# Designing an antibody Fv against a paired amphipathic helix protein

The target was a paired amphipathic helix protein from Cordyceps militaris, or possibly one domain of it.

Target sequence: MEKQLAEETPGPGFDPAALNGPLSFVLDVQKRLESQPETYQSFLASFQEYQKALASPDASKDKHLAALRTKVVSLLQDHPDLSKEFEQYFAPNK

Starting Fv, with heavy (HC) and light (LC) chains each numbered sequentially: VH: EVKLLESGGGLVQPGGSLKLSCAASGFTFSLFYMNWVRQAPGKGLEWIGEIDLFSGTTNYTPSLKDKFIISRDNAKNTLYLQMIKVRSEDTALYYCVREFKVLRQFLSWGQGTLVTVSA VL: QAVVTQESALTTSPGETVTLTCRSSTGAGALGYGANWVQEKPDHLFTGLIGGMNFRVPGVPARFSGSLIGDKAALTITGAQTEDEAIYFCALWYNDYVVFGGGTKLTVL

Folding the sequences together gives this model.
Amino acid sequence: MEKQLAEETPGPGFDPAALNGPLSFVLDVQKRLESQPETYQSFLASFQEYQKALASPDASKDKHLAALRTKVVSLLQDHPDLSKEFEQYFAPNK
Amino acid sequence: EVKLLESGGGLVQPGGSLKLSCAASGFTFSLFYMNWVRQAPGKGLEWIGEIDLFSGTTNYTPSLKDKFIISRDNAKNTLYLQMIKVRSEDTALYYCVREFKVLRQFLSWGQGTLVTVSA
Amino acid sequence: QAVVTQESALTTSPGETVTLTCRSSTGAGALGYGANWVQEKPDHLFTGLIGGMNFRVPGVPARFSGSLIGDKAALTITGAQTEDEAIYFCALWYNDYVVFGGGTKLTVL
């Protein structure tokens, strides 16, 4: 997360609760794909498959994240800003 | 403001059937998975099942399969629960629940509709 | 037949930190989808709190957080307030279906 501006001054504050990043991203996708519900359903299915794969005891997080990334980038190829937003919230740990 | 309003509850005889409705407003209904959950008097919560965006897939608690049919009508922003051959143990408050499926998150709950099964 | 177990009751005081726990009879594998936490207030007023791994439902105060501790899911209230007196249900996903715990009655005195 960025350096916090929560200096508790009378001016603008920073609210960490408003930064539910993965939720914000998915809501952005949902809004963008409002007229393409089948594409949105495919996007949801990709996350369900990722979650199922990680529930396995032998899960390789990096491999399953890479598989999710491939599906998300393909589904959002006409929305490169959303693809960049995905990377912001789901980038692999380095 | 998100609202979920259940209706159709009431008194029903054992062996009868009943169809509950949930009217949704304040969000784009067709973009959310929807769920039914019940709470018998003095008991905890029991998940009944969920339905996907387009009525393509329904999932149920295994022990409740064949007792309930979940359906939705996106044109009417309405979720339904068909109850089949009700028994006394089906007496409960029945809740409509909005789900954010990506996170498997239960977002919004209705206030429930009471079904009472009595001879 | 999976069973989700929660403390039946806990007592805390305003300003204290309290942690509620949630465990599956099938072990830590059932925590792979994270836990859902739901608050019930009188009369049967249900509010979603947390879902997924640790994501607050929009509008839920920051004092509520979710975590995994060993083989349990946990809900932590940092700086409990009197209005947090409620029943808290945990729900765990078993692939395509959900099991709720029995609920924890939290008293704030």

All structures and outcomes here were predicted by computation, and none was measured experimentally.

## CDR-H1 and the target's Tyr40

The first design carried HC L31T and ranked above the starting Fv for predicted binding. The starting Fv had no reliable pose, whereas HC Thr31 rested against target Gln30 and Tyr40. A small side chain with a hydroxyl probably suited these polar neighbours better than leucine. The mutation was kept.

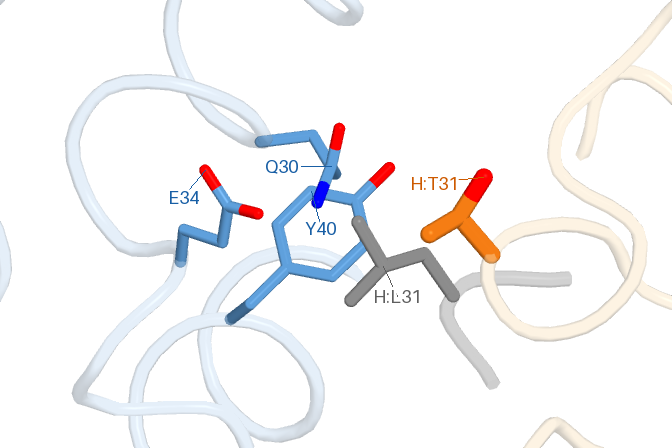
HC L31T near target Gln30, Glu34 and Tyr40, with the old side chain gray, the new one orange and target residues blue. Here and below, any dashes link polar atoms that lie close in one sampled model; the discussion ignores those that don't recur across predictions.

Together, HC T31L, S55T and R104Y reduced predicted affinity and were dropped. The complex could no longer be placed confidently. HC Ser55 had made no lasting contact, but HC Arg104 had hydrogen-bonded to target Gln51, so replacing it or HC Thr31 seemed the likelier cause.

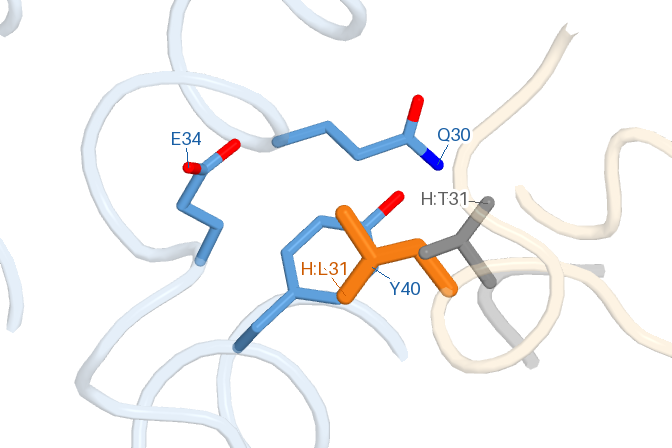
HC T31L beside target Gln30, Glu34 and Tyr40.

With HC T31L, HC F54K and LC W93R, computed affinity came out far behind the best design so far. The pose was again uncertain. HC Phe54 had lain against target Pro37 and Gln41, while LC Trp93 had no consistent partner. Exchanging both aromatics for charged residues may have compounded the loss of HC Thr31.

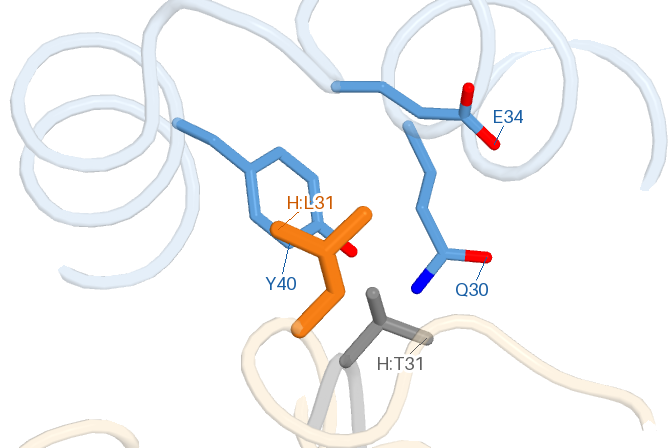
HC T31L, with target Gln30, Glu34 and Tyr40 drawn.

## The light-chain loops and CDR-H3

Compared with the best design so far, LC F55I ranked higher for predicted binding and was carried forward. The phenylalanine had leaned on target Pro22, which isoleucine only grazed. However, the pose moved and LC Met53 met target Phe90, so the benefit may have come from a better fit elsewhere.

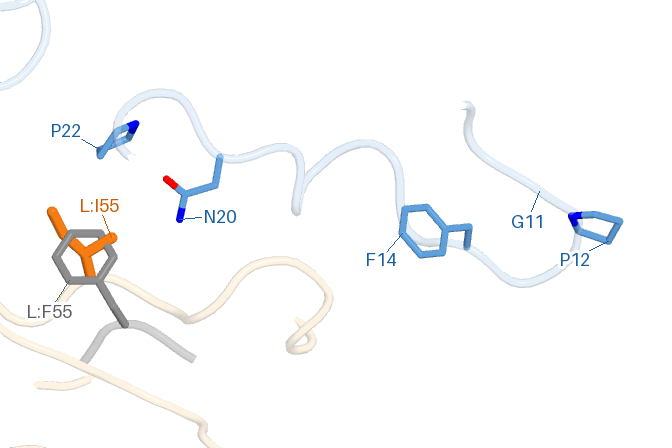
LC F55I near target Gly11, Pro12, Phe14, Asn20 and Pro22.

The combination of HC F27L, V102N and R104L sharply reduced modelled affinity and left no dependable pose. HC Val102 had nestled against target Val26, Phe47 and Phe90, a hydrophobic patch where asparagine's amide would probably lack partners. Leucine also could not reproduce a side-chain hydrogen bond from HC Arg104 to target Gln51. HC Phe27 had no stable contact, although none of these mutations was tested alone.

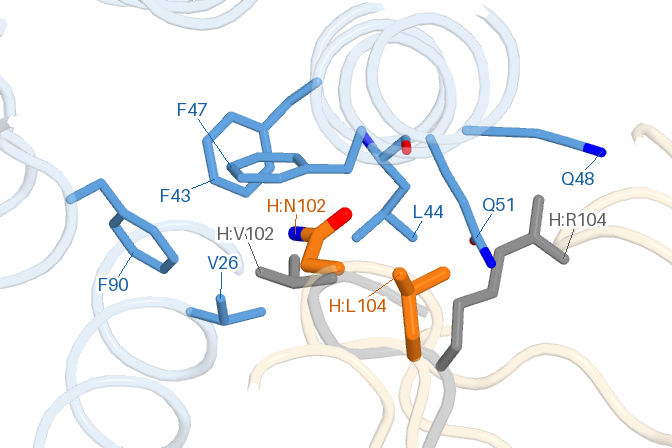
HC V102N and R104L overlaid on the earlier pose, near target Val26, Phe47, Gln51 and Phe90.

The predicted affinity of LC G32Y fell far behind the best design so far. Glycine had just brushed target Leu54, and with tyrosine no convincing pose emerged. In this version of the loop and pose, a large ring may have had too little room.

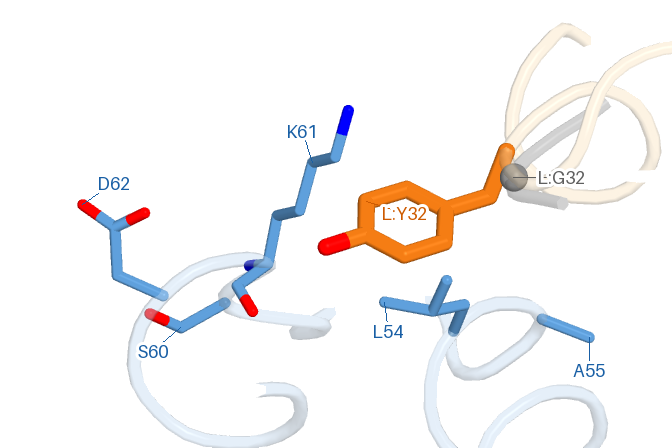
LC G32Y overlaid on the earlier pose, near target Leu54, Ala55 and Lys61.

LC N95Y ranked above the best design so far for predicted binding and was retained. Asparagine had scarcely reached target Lys52, while tyrosine lay against both Lys52 and Ala55. The pose shifted, and LC Asp96 lost its salt bridge to target Lys52. The ring's broader packing apparently outweighed that loss, which was plausible because salt bridges exposed to water often contribute little.

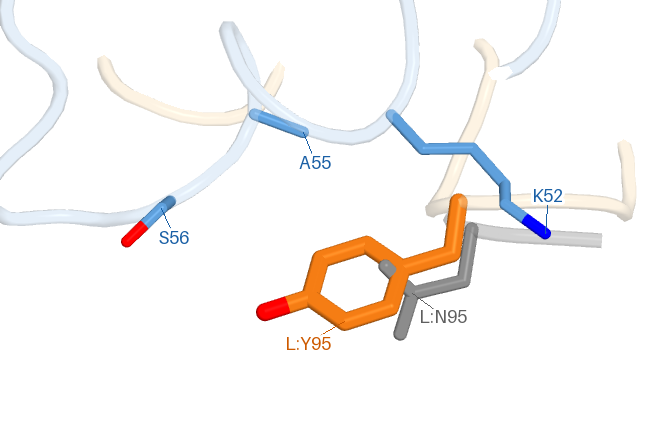
LC N95Y beside target Lys52, Ala55 and Ser56.

## The loops around the target's Gln41 and Leu54

HC F54K on its own greatly reduced predicted affinity. Phenylalanine had covered target Pro37, Glu38 and Gln41, with a backbone hydrogen bond to Gln41, and lysine gave no trustworthy pose. The flat ring seemed to matter more than any charge pairing with target Glu38.

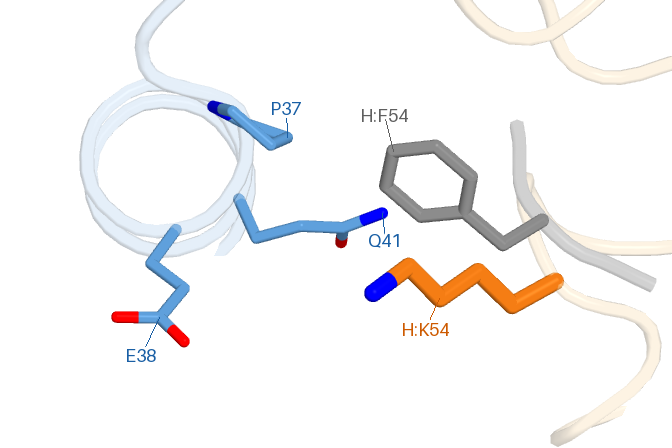
HC F54K beside target Pro37, Glu38 and Gln41.

For LC G32I, modelled affinity came out far below the best design so far. Glycine's faint contact with target Leu54 gave way to an uncertain pose. As with tyrosine, the surrounding loop as it then stood seemed unable to accommodate the bulk.

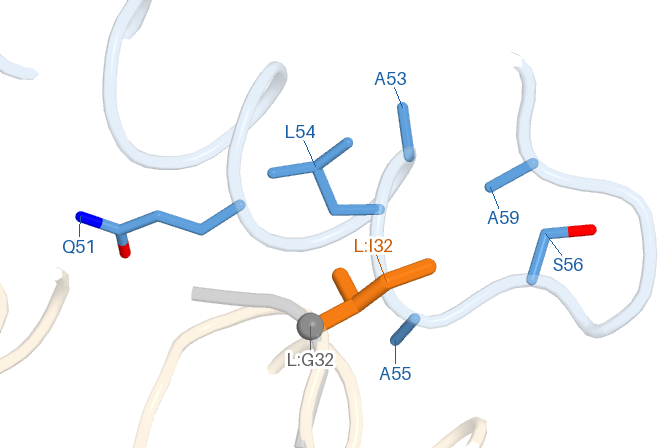
LC G32I overlaid on the earlier pose, near target Gln51, Leu54 and Ala55.

Against the best design so far, HC S30D ranked far lower for predicted binding, with no reliable placement on the target. The serine had made no persistent contact, so the contacts did not explain this result.

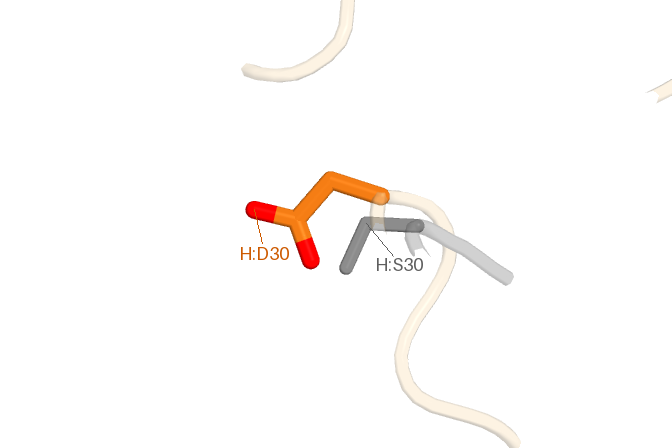
HC S30D, with no target residue close enough to draw.

Combining HC S30D, HC F54K and LC M53D also cut predicted affinity steeply, and the pose remained unresolved. This removed both the HC Phe54 ring and the methionine that had touched target Phe90. Each HC mutation had already been costly alone, so the part played by LC M53D was unclear.

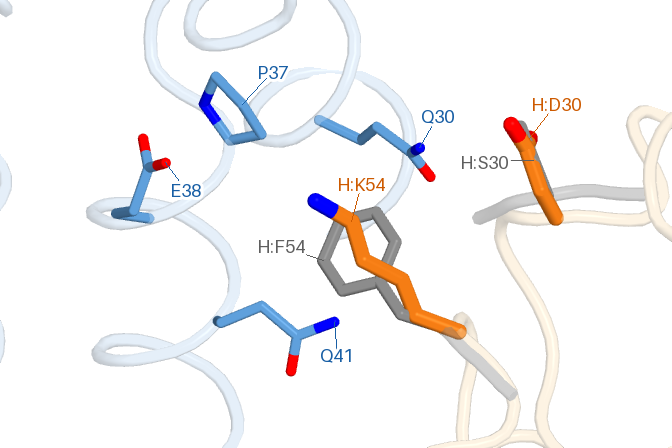
HC F54K and S30D near target Gln30, Pro37, Glu38 and Gln41.

LC G32Y was tried again, now alongside LC Tyr95, and its computed affinity trailed the best design so far by a wide margin. Where glycine had skimmed target Leu54, tyrosine again yielded no credible pose. The change in CDR-L3 had not made it tolerable.

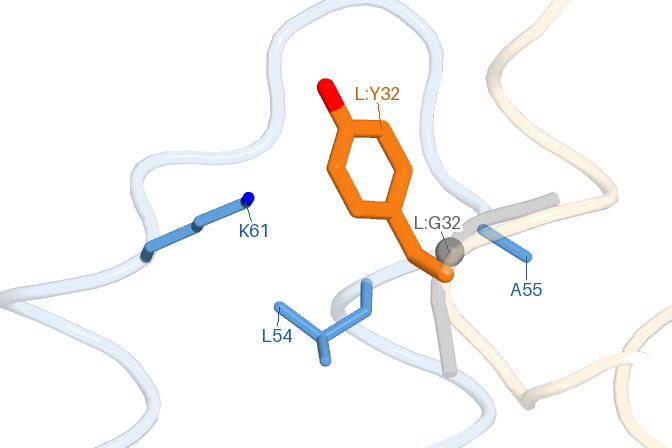
LC G32Y superimposed on the earlier pose, beside target Leu54, Ala55 and Lys61.

A design with HC S30D, HC M34I and LC M53D ranked higher for predicted binding than the best design so far, and all three were kept. In a shifted pose, HC Asp30 pressed against target Tyr40 and hydrogen-bonded to Gln41, whose amide was a natural donor for a carboxylate. HC Thr31 gained a hydrogen bond to target Tyr40 but left Gln30. HC Tyr33 lost its packing against target Leu44, and HC Asp52 its hydrogen bond to target Gln41.

LC Asp53 gave up the contact with target Phe90, and HC position 34 had no regular partner before or after. Since HC S30D alone had fared so poorly, its companions probably permitted a pose that could use the aspartate, but no single mutation could be credited.

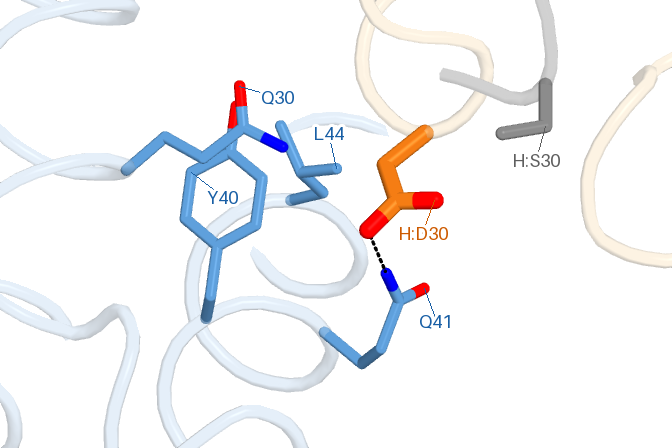
HC S30D near target Gln30, Tyr40, Gln41 and Leu44, with the old binder overlaid on the new pose.

HC F27Y, LC G32Y and LC Y33L together enhanced predicted affinity and were carried forward. Unlike the glycine before it, LC Tyr32 packed against target Leu54 and Ala55. LC Leu33 kept the former tyrosine's contact with target Gln51 but released Leu54. LC Asp53 gained a salt bridge to target Lys61, LC Tyr95 lost target Ala55, and HC position 27 still made no lasting contact.

The smaller neighbour at LC 33, the earlier pose shift, or both may have made room for a ring that had previously been disfavoured.

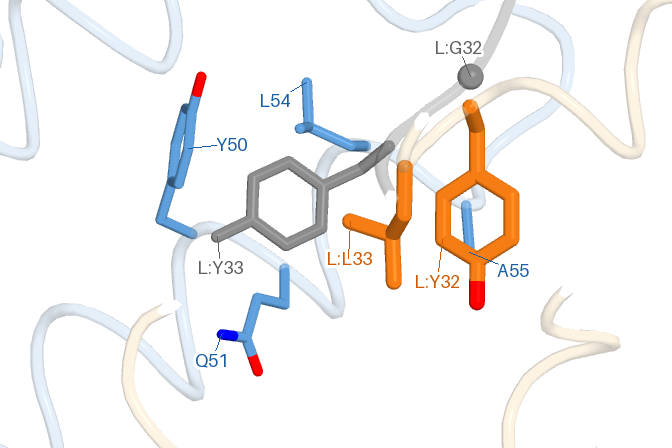
LC Y33L and G32Y beside target Tyr50, Gln51, Leu54 and Ala55.

## The heavy chain and the target's Leu23 helix

The predicted affinity of HC T31Y came out far behind the best design so far. Tyrosine reached target Leu23, Val26, Leu27 and Gln30, but threonine's hydrogen bond to target Tyr40 disappeared. So did the bond from HC Asp30 to target Gln41 and the packing of HC Phe32 against target Leu23. The bulky ring apparently disrupted more than it added, consistent with the earlier preference for threonine over leucine.

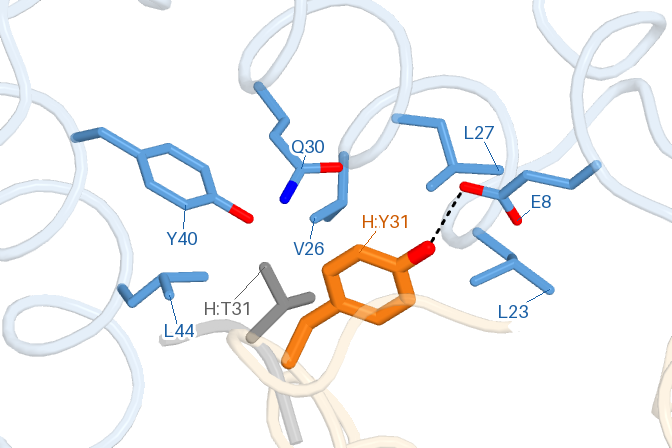
HC T31Y near target Leu23, Val26, Leu27, Gln30 and Tyr40.

HC F100S ranked below the best design so far for predicted binding. Phenylalanine had spanned target Pro22, Leu23 and Val26, whereas serine hardly reached Leu23. HC Leu103 and Leu107 picked up contacts with target Leu23, perhaps partly offsetting the lost hydrophobic surface.

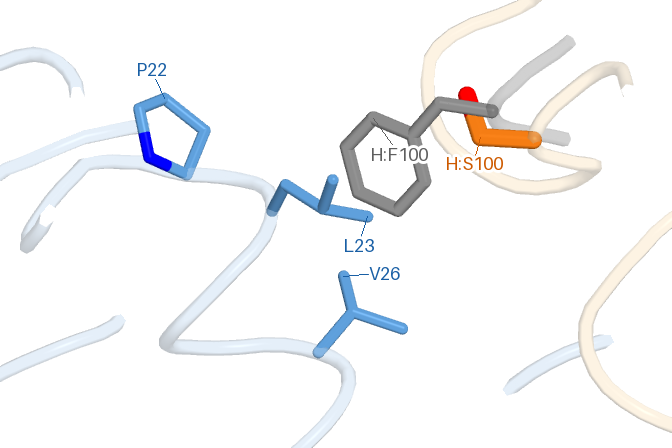
HC F100S beside target Pro22, Leu23 and Val26.

HC F100Y greatly lowered modelled affinity. Tyrosine lay against target Leu23, Val26 and Leu27 and hydrogen-bonded to the Leu23 backbone. The pose moved, giving HC Thr28 and Thr31 hydrogen bonds to target Gln30 but separating HC Val102 from target Phe90. Accommodating the hydroxyl may have spoiled hydrophobic packing that the new bonds could not replace.

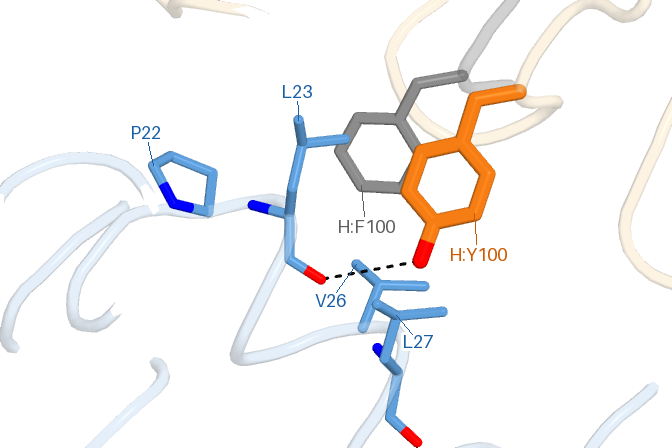
HC F100Y beside target Pro22, Leu23, Val26 and Leu27.

## The whole interface

The best design overall carried HC F27Y, S30D, L31T and M34I with LC G32Y, Y33L, M53D, F55I and N95Y. It ranked far above the start for predicted binding, and its interface was modelled with confidence.

Final sequence: VH: EVKLLESGGGLVQPGGSLKLSCAASGYTFDTFYINWVRQAPGKGLEWIGEIDLFSGTTNYTPSLKDKFIISRDNAKNTLYLQMIKVRSEDTALYYCVREFKVLRQFLSWGQGTLVTVSA VL: QAVVTQESALTTSPGETVTLTCRSSTGAGALYLGANWVQEKPDHLFTGLIGGDNIRVPGVPARFSGSLIGDKAALTITGAQTEDEAIYFCALWYYDYVVFGGGTKLTVL

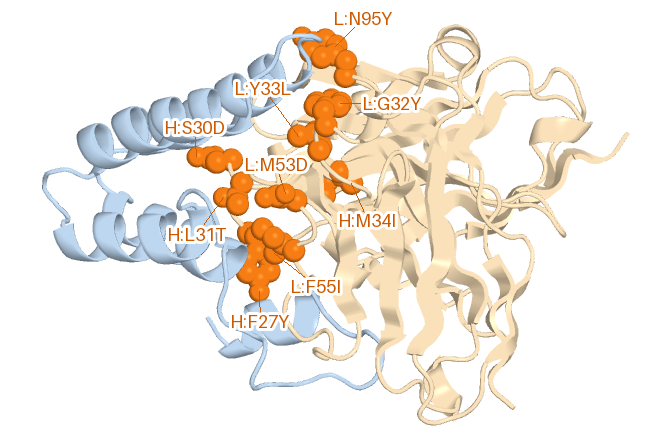
The final complex, with the target pale blue, the binder pale orange and side chains that differ from the start as orange spheres.

The predictions favoured nonpolar side chains on the target's hydrophobic surface: HC Phe100 against Pro22, Leu23 and Val26, and HC Val102 against Val26, Phe47 and Phe90. HC Phe32, HC Leu103 and LC Ile55 extended this packing. The CDR-H3 backbone hydrogen-bonded to target Gln51, and the LC framework met the target's Pro12 loop, although those framework positions were never varied.

Around target Tyr40 and Gln41, the predictions favoured small hydrogen-bonding residues, HC Thr31 and Asp30, alongside the aromatic HC Phe54. On the light chain, they favoured tyrosine at 95, tyrosine at 32 with leucine at 33 near target Leu54, and aspartate at 53 opposite target Lys61.

They disfavoured bulk at HC 31, lysine at HC 54, and either serine or tyrosine at HC 100, even when new contacts appeared. HC Asp30 and LC Tyr32 were favoured only with accompanying mutations, so the predictions argued against introducing either alone.